Designing a nanobody against a Burkholderiales DUF4936 protein

A surface that mixes charged side chains with small nonpolar patches is awkward to bind, since a partner must cover the patches without leaving buried charges unpaired. This is the problem at a largely helical site on the target, a DUF4936 domain-containing protein from Burkholderiales.

Target sequence: MSDDFAALTATLPRSLFVYYRVPLAHQAAAREAINEIQQRLHEEHPGLTTRLMQRADTLEGSPEATWMEVYEHPNGVNAACEARLRDLADALPQGLIGARHVETFCPMASGL

Starting nanobody: EVQLVESGGGLVQAGGSLRLSCVASGITISNRNLAWYRQPPGNERDWVATIMGTLKLYADSVKGRFTVSRDNAKNTLYLQMNSLEPEDTATYYCWDNALKIWGQGTLVTVSS

Computed backbone of the complex, before any changes:
Amino acid sequence: MSDDFAALTATLPRSLFVYYRVPLAHQAAAREAINEIQQRLHEEHPGLTTRLMQRADTLEGSPEATWMEVYEHPNGVNAACEARLRDLADALPQGLIGARHVETFCPMASGL
Amino acid sequence: EVQLVESGGGLVQAGGSLRLSCVASGITISNRNLAWYRQPPGNERDWVATIMGTLKLYADSVKGRFTVSRDNAKNTLYLQMNSLEPEDTATYYCWDNALKIWGQGTLVTVSS
Repeated sequence: MSDDFAALTATLPRSLFVYYRVPLAHQAAAREAINEIQQRLHEEHPGLTTRLMQRADTLEGSPEATWMEVYEHPNGVNAACEARLRDLADALPQGLIGARHVETFCPMASGL
Repeated sequence: EVQLVESGGGLVQAGGSLRLSCVASGITISNRNLAWYRQPPGNERDWVATIMGTLKLYADSVKGRFTVSRDNAKNTLYLQMNSLEPEDTATYYCWDNALKIWGQGTLVTVSS
């Protein structure tokens, strides 16, 4: 007697997408800071995949870049990893990067 | 009670050097995310430098002139400030990110 509907939704693998603006004057320092955060998460959460991306169609002359951090795990990014990311990012200096926007996505169910 | 106490500020000529200290009590500073901020007269607090594990980050305006470091045996965070400019005049504050606490500040005045 197991109804797995609630278990299915509770175990869906979630990925995190985090984006924000970065002043051009801070890009080197921001890069170092985000690389450190992602390295620590990778070490603490075996199997975690991390990426750092930049918006490809930024207008010439813009005073800011837009960056995207991507976090994925075969079993989903768990709550401990999310909390740890928040704690590490919260340590970043004020004004190094813009406000962080966090969005979570799950795979769409296969229609097959 | 956890406290951060800054010292080492004073009056210095442009081109000179100072070393600021931030002594922590009630916590051990090892492996903590710590930072220096400064508040120029009549202005908002600006980020100066951060130490995160082995990573040291600097605002562009001080990079190459200032060095952040810690001495775990003395439970002290340092800011070595070289090649000081009048624009470096400010009250300098120590910050502990985990506890969200500031020190009381130490005034640095750079005269031309």

Numbering runs sequentially along each chain, without an antibody scheme. All structures and outcomes here are a model's predictions, plausible but untested by experiment.

The first design makes N31G in CDR1 and G53R and T54A in CDR2, for a predicted gain. The start has no dependable placement on the target, and this design finds one. Binder Arg53 forms salt bridges with target Glu36 and Glu43, despite lying against the like-charged Arg40. The binder's Gly31 backbone hydrogen-bonds to that target arginine, while its Ala54 makes no lasting contact. Charge pairing plausibly helps, though no substitution is isolated. All three carry forward as the running best.

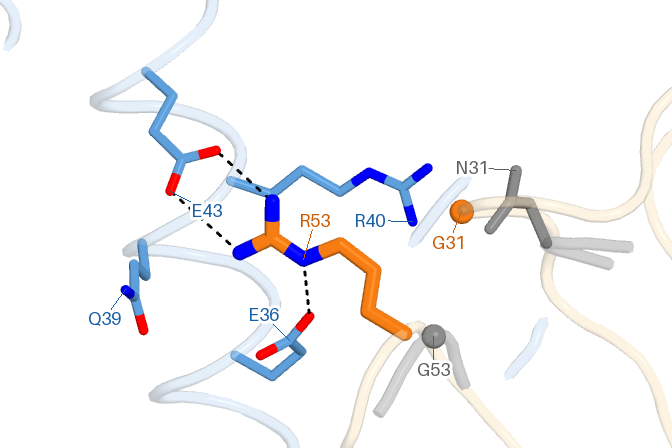
G53R and N31G with target Glu36, Arg40 and Glu43, showing old side chains in gray, new ones in orange and target residues in blue. Each close-up shows one of several predicted models, with close polar atoms joined by dashes; a bond that most other predictions lack is treated as absent in the text.

G31L, L57F and K100A together give a large predicted loss. In the running best, binder Gly31 bonds to target Arg40, Leu57 in CDR2 rests on target Pro93, and Lys100 in CDR3 pairs with target Asp90. The new design cannot be placed reliably, perhaps because of the added bulk or the missing salt bridge.

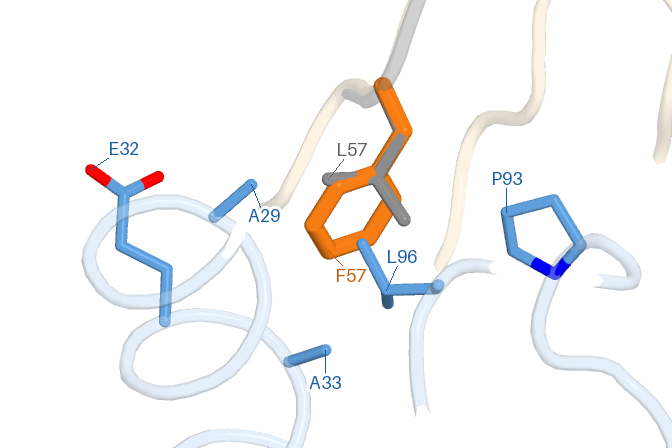
L57F overlaid on the earlier pose, near target Ala29, Pro93 and Leu96.

With R32K in CDR1 and L55N in CDR2, computed binding goes down sharply, and no clear pose remains. Binder Arg32 only grazes target Arg40, whereas binder Leu55 lies across target Glu32, Ala33 and Glu36. Lysine preserves the charge, so exchanging leucine for a polar amide is the likelier cause.

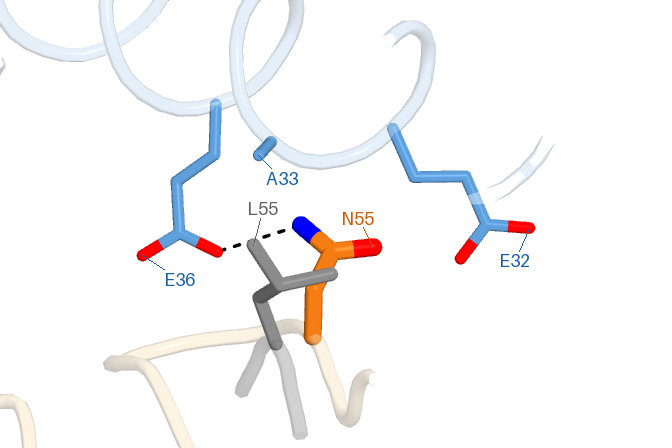
L55N beside target Glu32, Ala33 and Glu36.

A design with T50K, R53E and L57M, all in CDR2, is far less likely to bind, by the model. Its placement is uncertain. Glutamate at binder position 53 would face target Glu36 and Glu43, probably turning attraction into repulsion. Lysine would also bring charge to where binder Thr50 brushes the target's nonpolar Ala91 and Pro93.

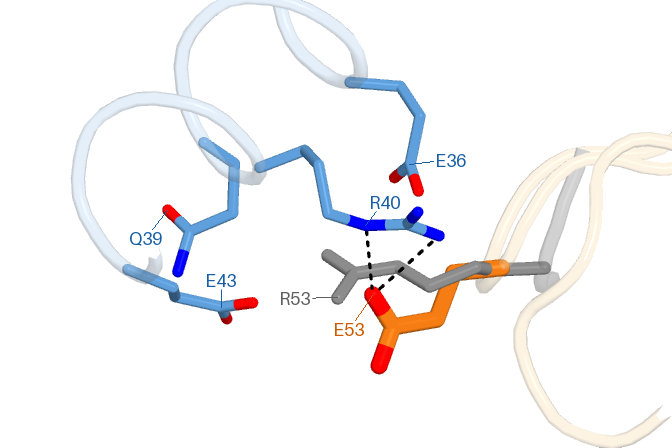
R53E with target Glu36, Arg40 and Glu43.

I29L and N33P in CDR1 are predicted to boost binding. Binder position 29 has no steady contact before or after. Pro33 keeps the asparagine's packing against target Ala91 but gives up its hydrogen bond to target Arg40. Binder Met52 now meets target Leu88, and the backbones of binder Arg53 and Ala54 hydrogen-bond to target Glu36, which loses its salt bridge to Arg53. Proline may stiffen CDR1 and help seat the neighboring loop, though it is not tested alone. This becomes the running best.

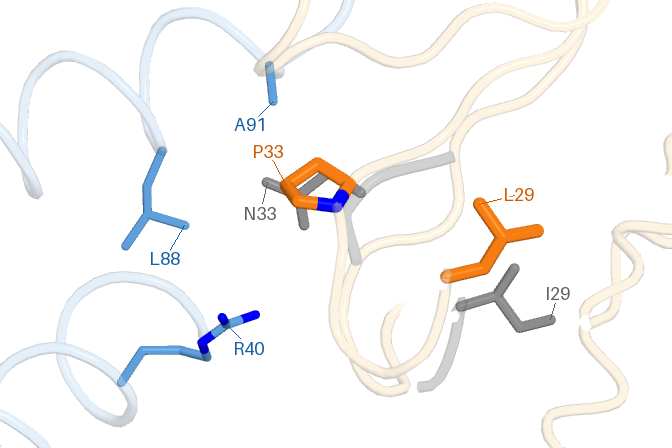
N33P and I29L with target Arg40, Leu88 and Ala91.

R53L alone is expected to hurt. The leucine lies against target Glu36, Arg40 and Leu88, and binder Met52 adds contact with target Ala91 and Leu92. However, the salt bridge to target Glu43 disappears, as does the bond from binder Gly31 to target Arg40. Extra packing apparently does not repay the polar losses.

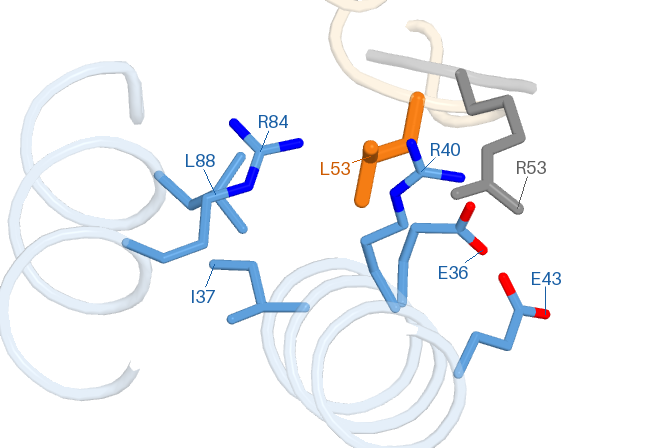
R53L among target Glu36, Arg40, Glu43 and Leu88.

The single substitution L55H brings a large predicted loss and leaves the pose unresolved. Binder Leu55 covers target Ala33 and the flanking Glu32 and Glu36, while its backbone bonds to Glu36. A flat, polar imidazole probably fits this patch less well than a branched hydrocarbon.

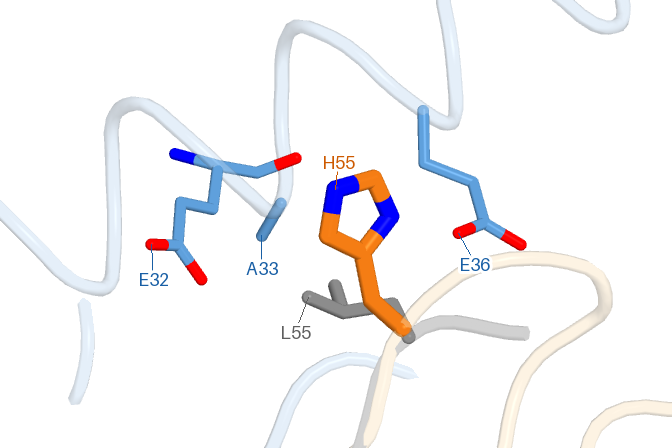
L55H laid onto the earlier pose beside target Glu32, Ala33 and Glu36.

Pairing L55H with K100R is predicted to diminish binding greatly. Again no reliable complex emerges. Arginine could in principle keep the salt bridge from binder Lys100 to target Asp90, but the histidine suffices to explain the result, so little is learned about position 100.

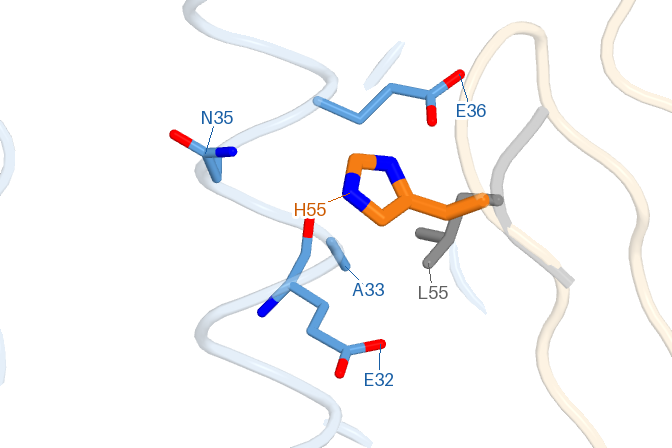
L55H on the earlier pose, with target Glu32, Ala33, Asn35 and Glu36.

Y58V, in CDR2, gives a large predicted gain. Neither the tyrosine nor the valine holds a steady contact with the target, so the contacts do not explain it. A smaller, beta-branched residue might favor the local backbone shape that presents CDR2, but that is conjecture. Val58 joins the running best.

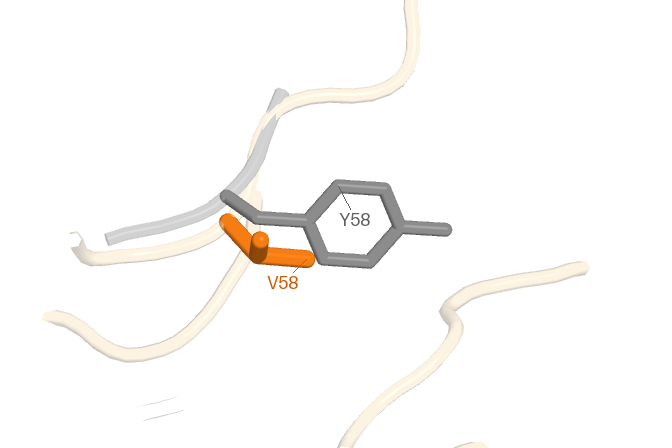
Y58V, with no target residue near enough to draw.

Computed binding falls steeply with R53Y, L55F and L57Q. Binder Tyr53 lies against target Glu36 and Arg40 but cannot form the salt bridge to Glu43. Binder Phe55 extends to target Ala29 and Pro93, while Gln57 keeps the contact with target Pro93 and gives up that with Ala29. Binder Met52 gains target Ile37, but binder Gly31 loses its bond to target Arg40. Broader aromatic contact seems a poor trade for these polar links.

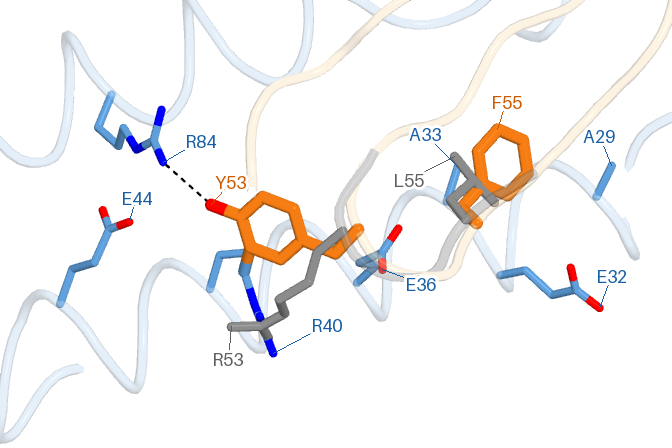
L55F and R53Y with target Ala29, Glu32, Ala33, Glu36 and Arg40.

M52I with R53G makes the nanobody less likely to bind, by the model. Binder residue 52 shifts from target Leu88 to Ala91. Binder Gly53 only skims target Glu36 and Arg40, with nothing to offer Glu43, and the backbone bonds from binder positions 53 and 55 to target Glu36 are gone. A new backbone bond from binder Gly31 to target Arg84 apparently fails to compensate.

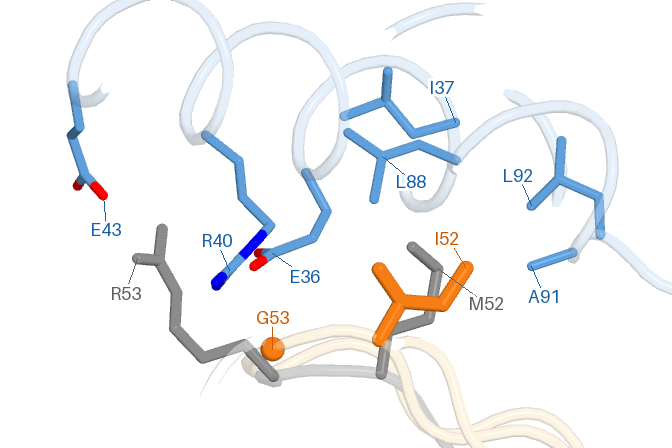
M52I and R53G with target Glu36, Glu43, Leu88 and Ala91.

P33N, R53G and L55R are expected to hurt badly. The model finds no convincing arrangement. The binder loses both the proline on target Ala91 and the arginine paired with target Glu43, and gains a long charged chain where leucine covers target Ala33. Any of these could contribute.

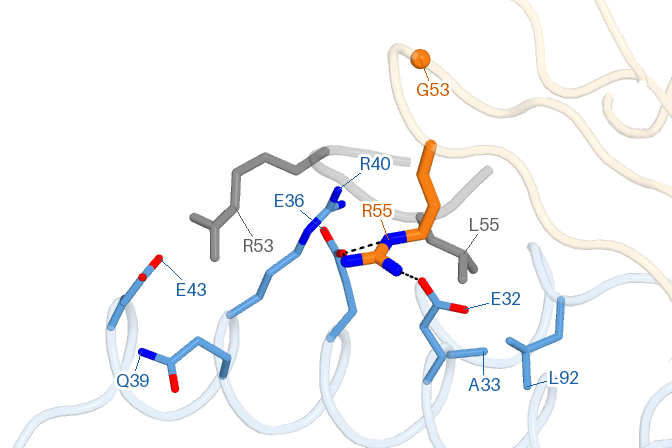
L55R and R53G near target Glu32, Ala33, Glu36 and Glu43.

On its own, L55F sends computed binding far down. The nanobody no longer has a settled position. Phenylalanine is nonpolar like leucine, so the patch at target Glu32 and Ala33 appears to select for size and shape as well.

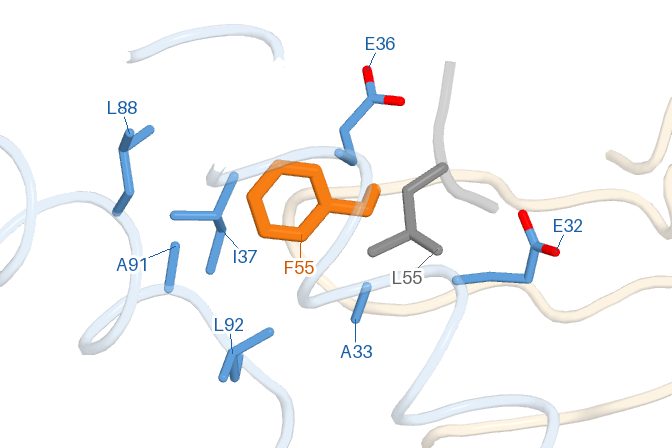
L55F with target Glu32, Ala33, Glu36 and Ile37.

For A54P, L55G and L57E, the predicted loss is large, with no trustworthy pose. Proline removes the backbone NH with which binder Ala54 probably bonds to target Glu36. Glycine strips away the packing at binder position 55, and glutamate brings charge to the target's nonpolar Ala29 and Pro93. Their effects cannot be separated.

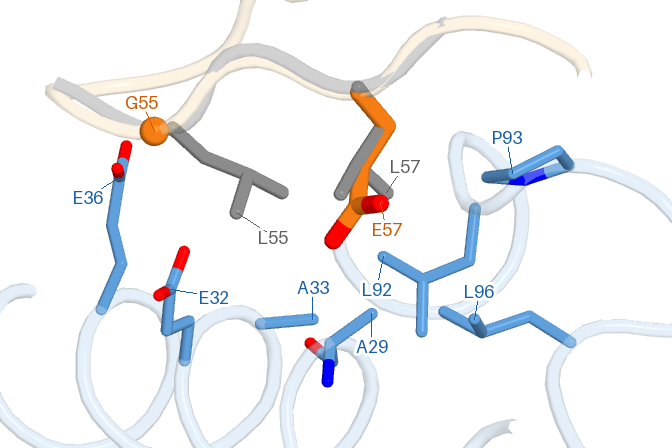
L55G and L57E overlaid on the earlier pose, near target Ala29, Ala33, Glu36 and Pro93.

G31A, R53S and L55T are predicted to diminish binding markedly. All three positions keep their backbone bonds, and binder Thr55 adds a hydrogen bond to target Glu36. Serine, however, loses the arginine's contacts with target Arg40 and Glu43, and binder Met52 moves from target Leu88 to Ala33, Ile37 and Leu92. The backbone bonds alone seem insufficient.

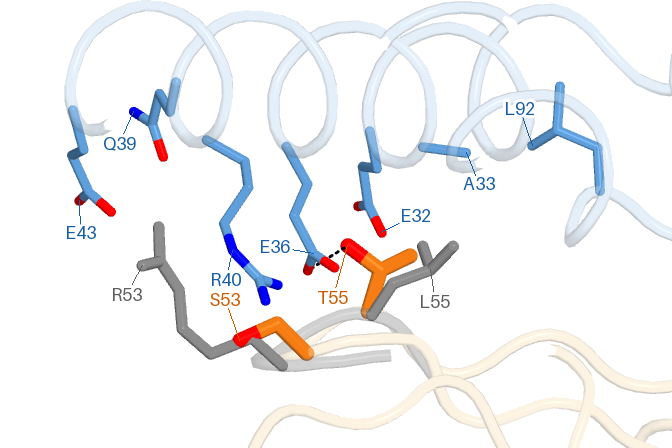
L55T and R53S beside target Ala33, Glu36, Arg40 and Glu43.

Combining R53A and L55Y yields a heavy predicted loss and no well-defined complex. Alanine cannot pair with target Glu43, and tyrosine puts another ring where binder Leu55 meets target Glu32 and Ala33. Both readings agree with the earlier single substitutions.

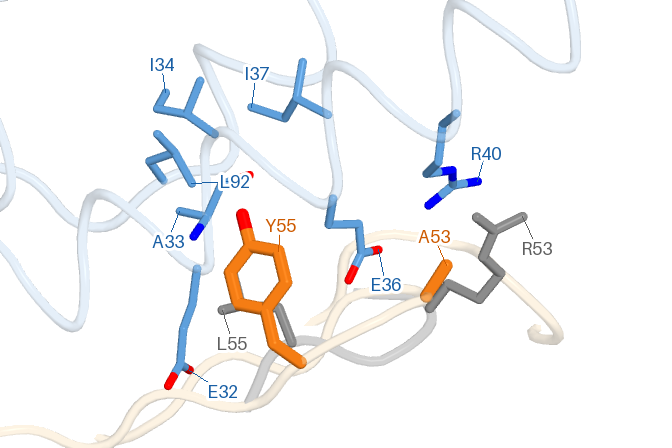
L55Y and R53A laid onto the earlier pose, with target Glu32, Ala33, Glu36 and Arg40.

G31E and T50L leave computed binding about the same. Binder Glu31 keeps the backbone bond to target Arg40 without adding a salt bridge, and binder residue 50 trades target Pro93 for Leu92. Both positions seem to have some latitude, unless opposing effects cancel. Neither substitution is kept.

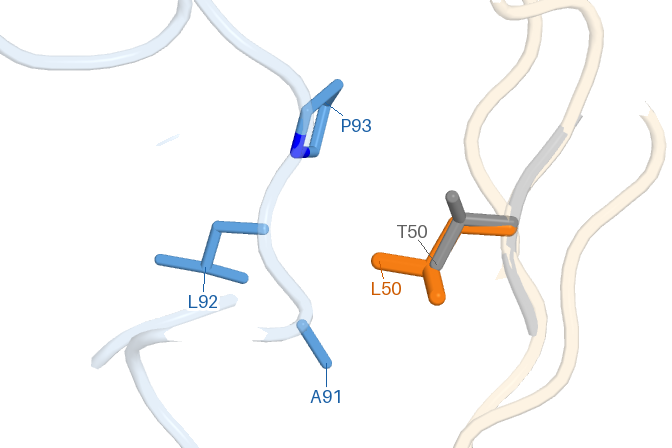
T50L next to target Ala91, Leu92 and Pro93.

With R53G, L55R and the CDR3 substitution N97Q, the model finds binding far less likely and cannot place the nanobody securely. Binder Asn97 hydrogen-bonds to target Asp90 and rests on target Ala91, a fit that a longer amide might upset. Positions 53 and 55 are already sensitive, so the effect of glutamine remains unknown.

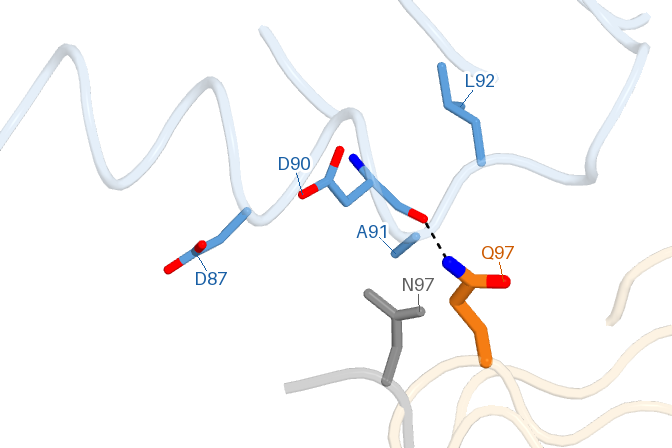
N97Q near target Asp87, Asp90 and Ala91.

The overall best is the design that adds Y58V to I29L, N31G, N33P, G53R and T54A. It has a confidently modelled interface and a large predicted gain over the start.

Final sequence: EVQLVESGGGLVQAGGSLRLSCVASGITLSGRPLAWYRQPPGNERDWVATIMRALKLVADSVKGRFTVSRDNAKNTLYLQMNSLEPEDTATYYCWDNALKIWGQGTLVTVSS

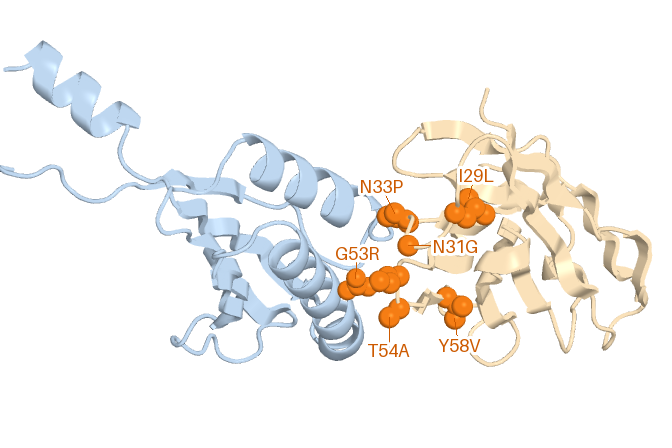
The whole final complex, with the target pale blue, the binder pale orange and side chains that differ from the start as orange spheres.

The predictions favor a binder whose CDR2 backbone, at positions 53 to 55, hydrogen-bonds to target Glu36. Position 53 does best as arginine, long and positive enough to pair with target Glu43. Position 55 does best as leucine, lying over target Glu32 and Ala33. Nonpolar packing surrounds this core: binder Pro33 on target Ala91, Met52 on target Leu88, Leu57 on target Ala29 and Pro93, and Thr50 and framework Trp47 on that same proline. The binder's Gly31 backbone holds target Arg40, and its Asn97 and Lys100 engage target Asp90, though none of these supporting contacts is tested alone. Valine is strongly favored over tyrosine at binder position 58, despite having no steady contact.

The predictions argue against replacing binder Leu55, whether with a ring, a polar or charged group, or glycine, although only histidine and phenylalanine are tried singly. They also disfavor removing or reversing the charge of binder Arg53, even when the replacement adds nonpolar contact.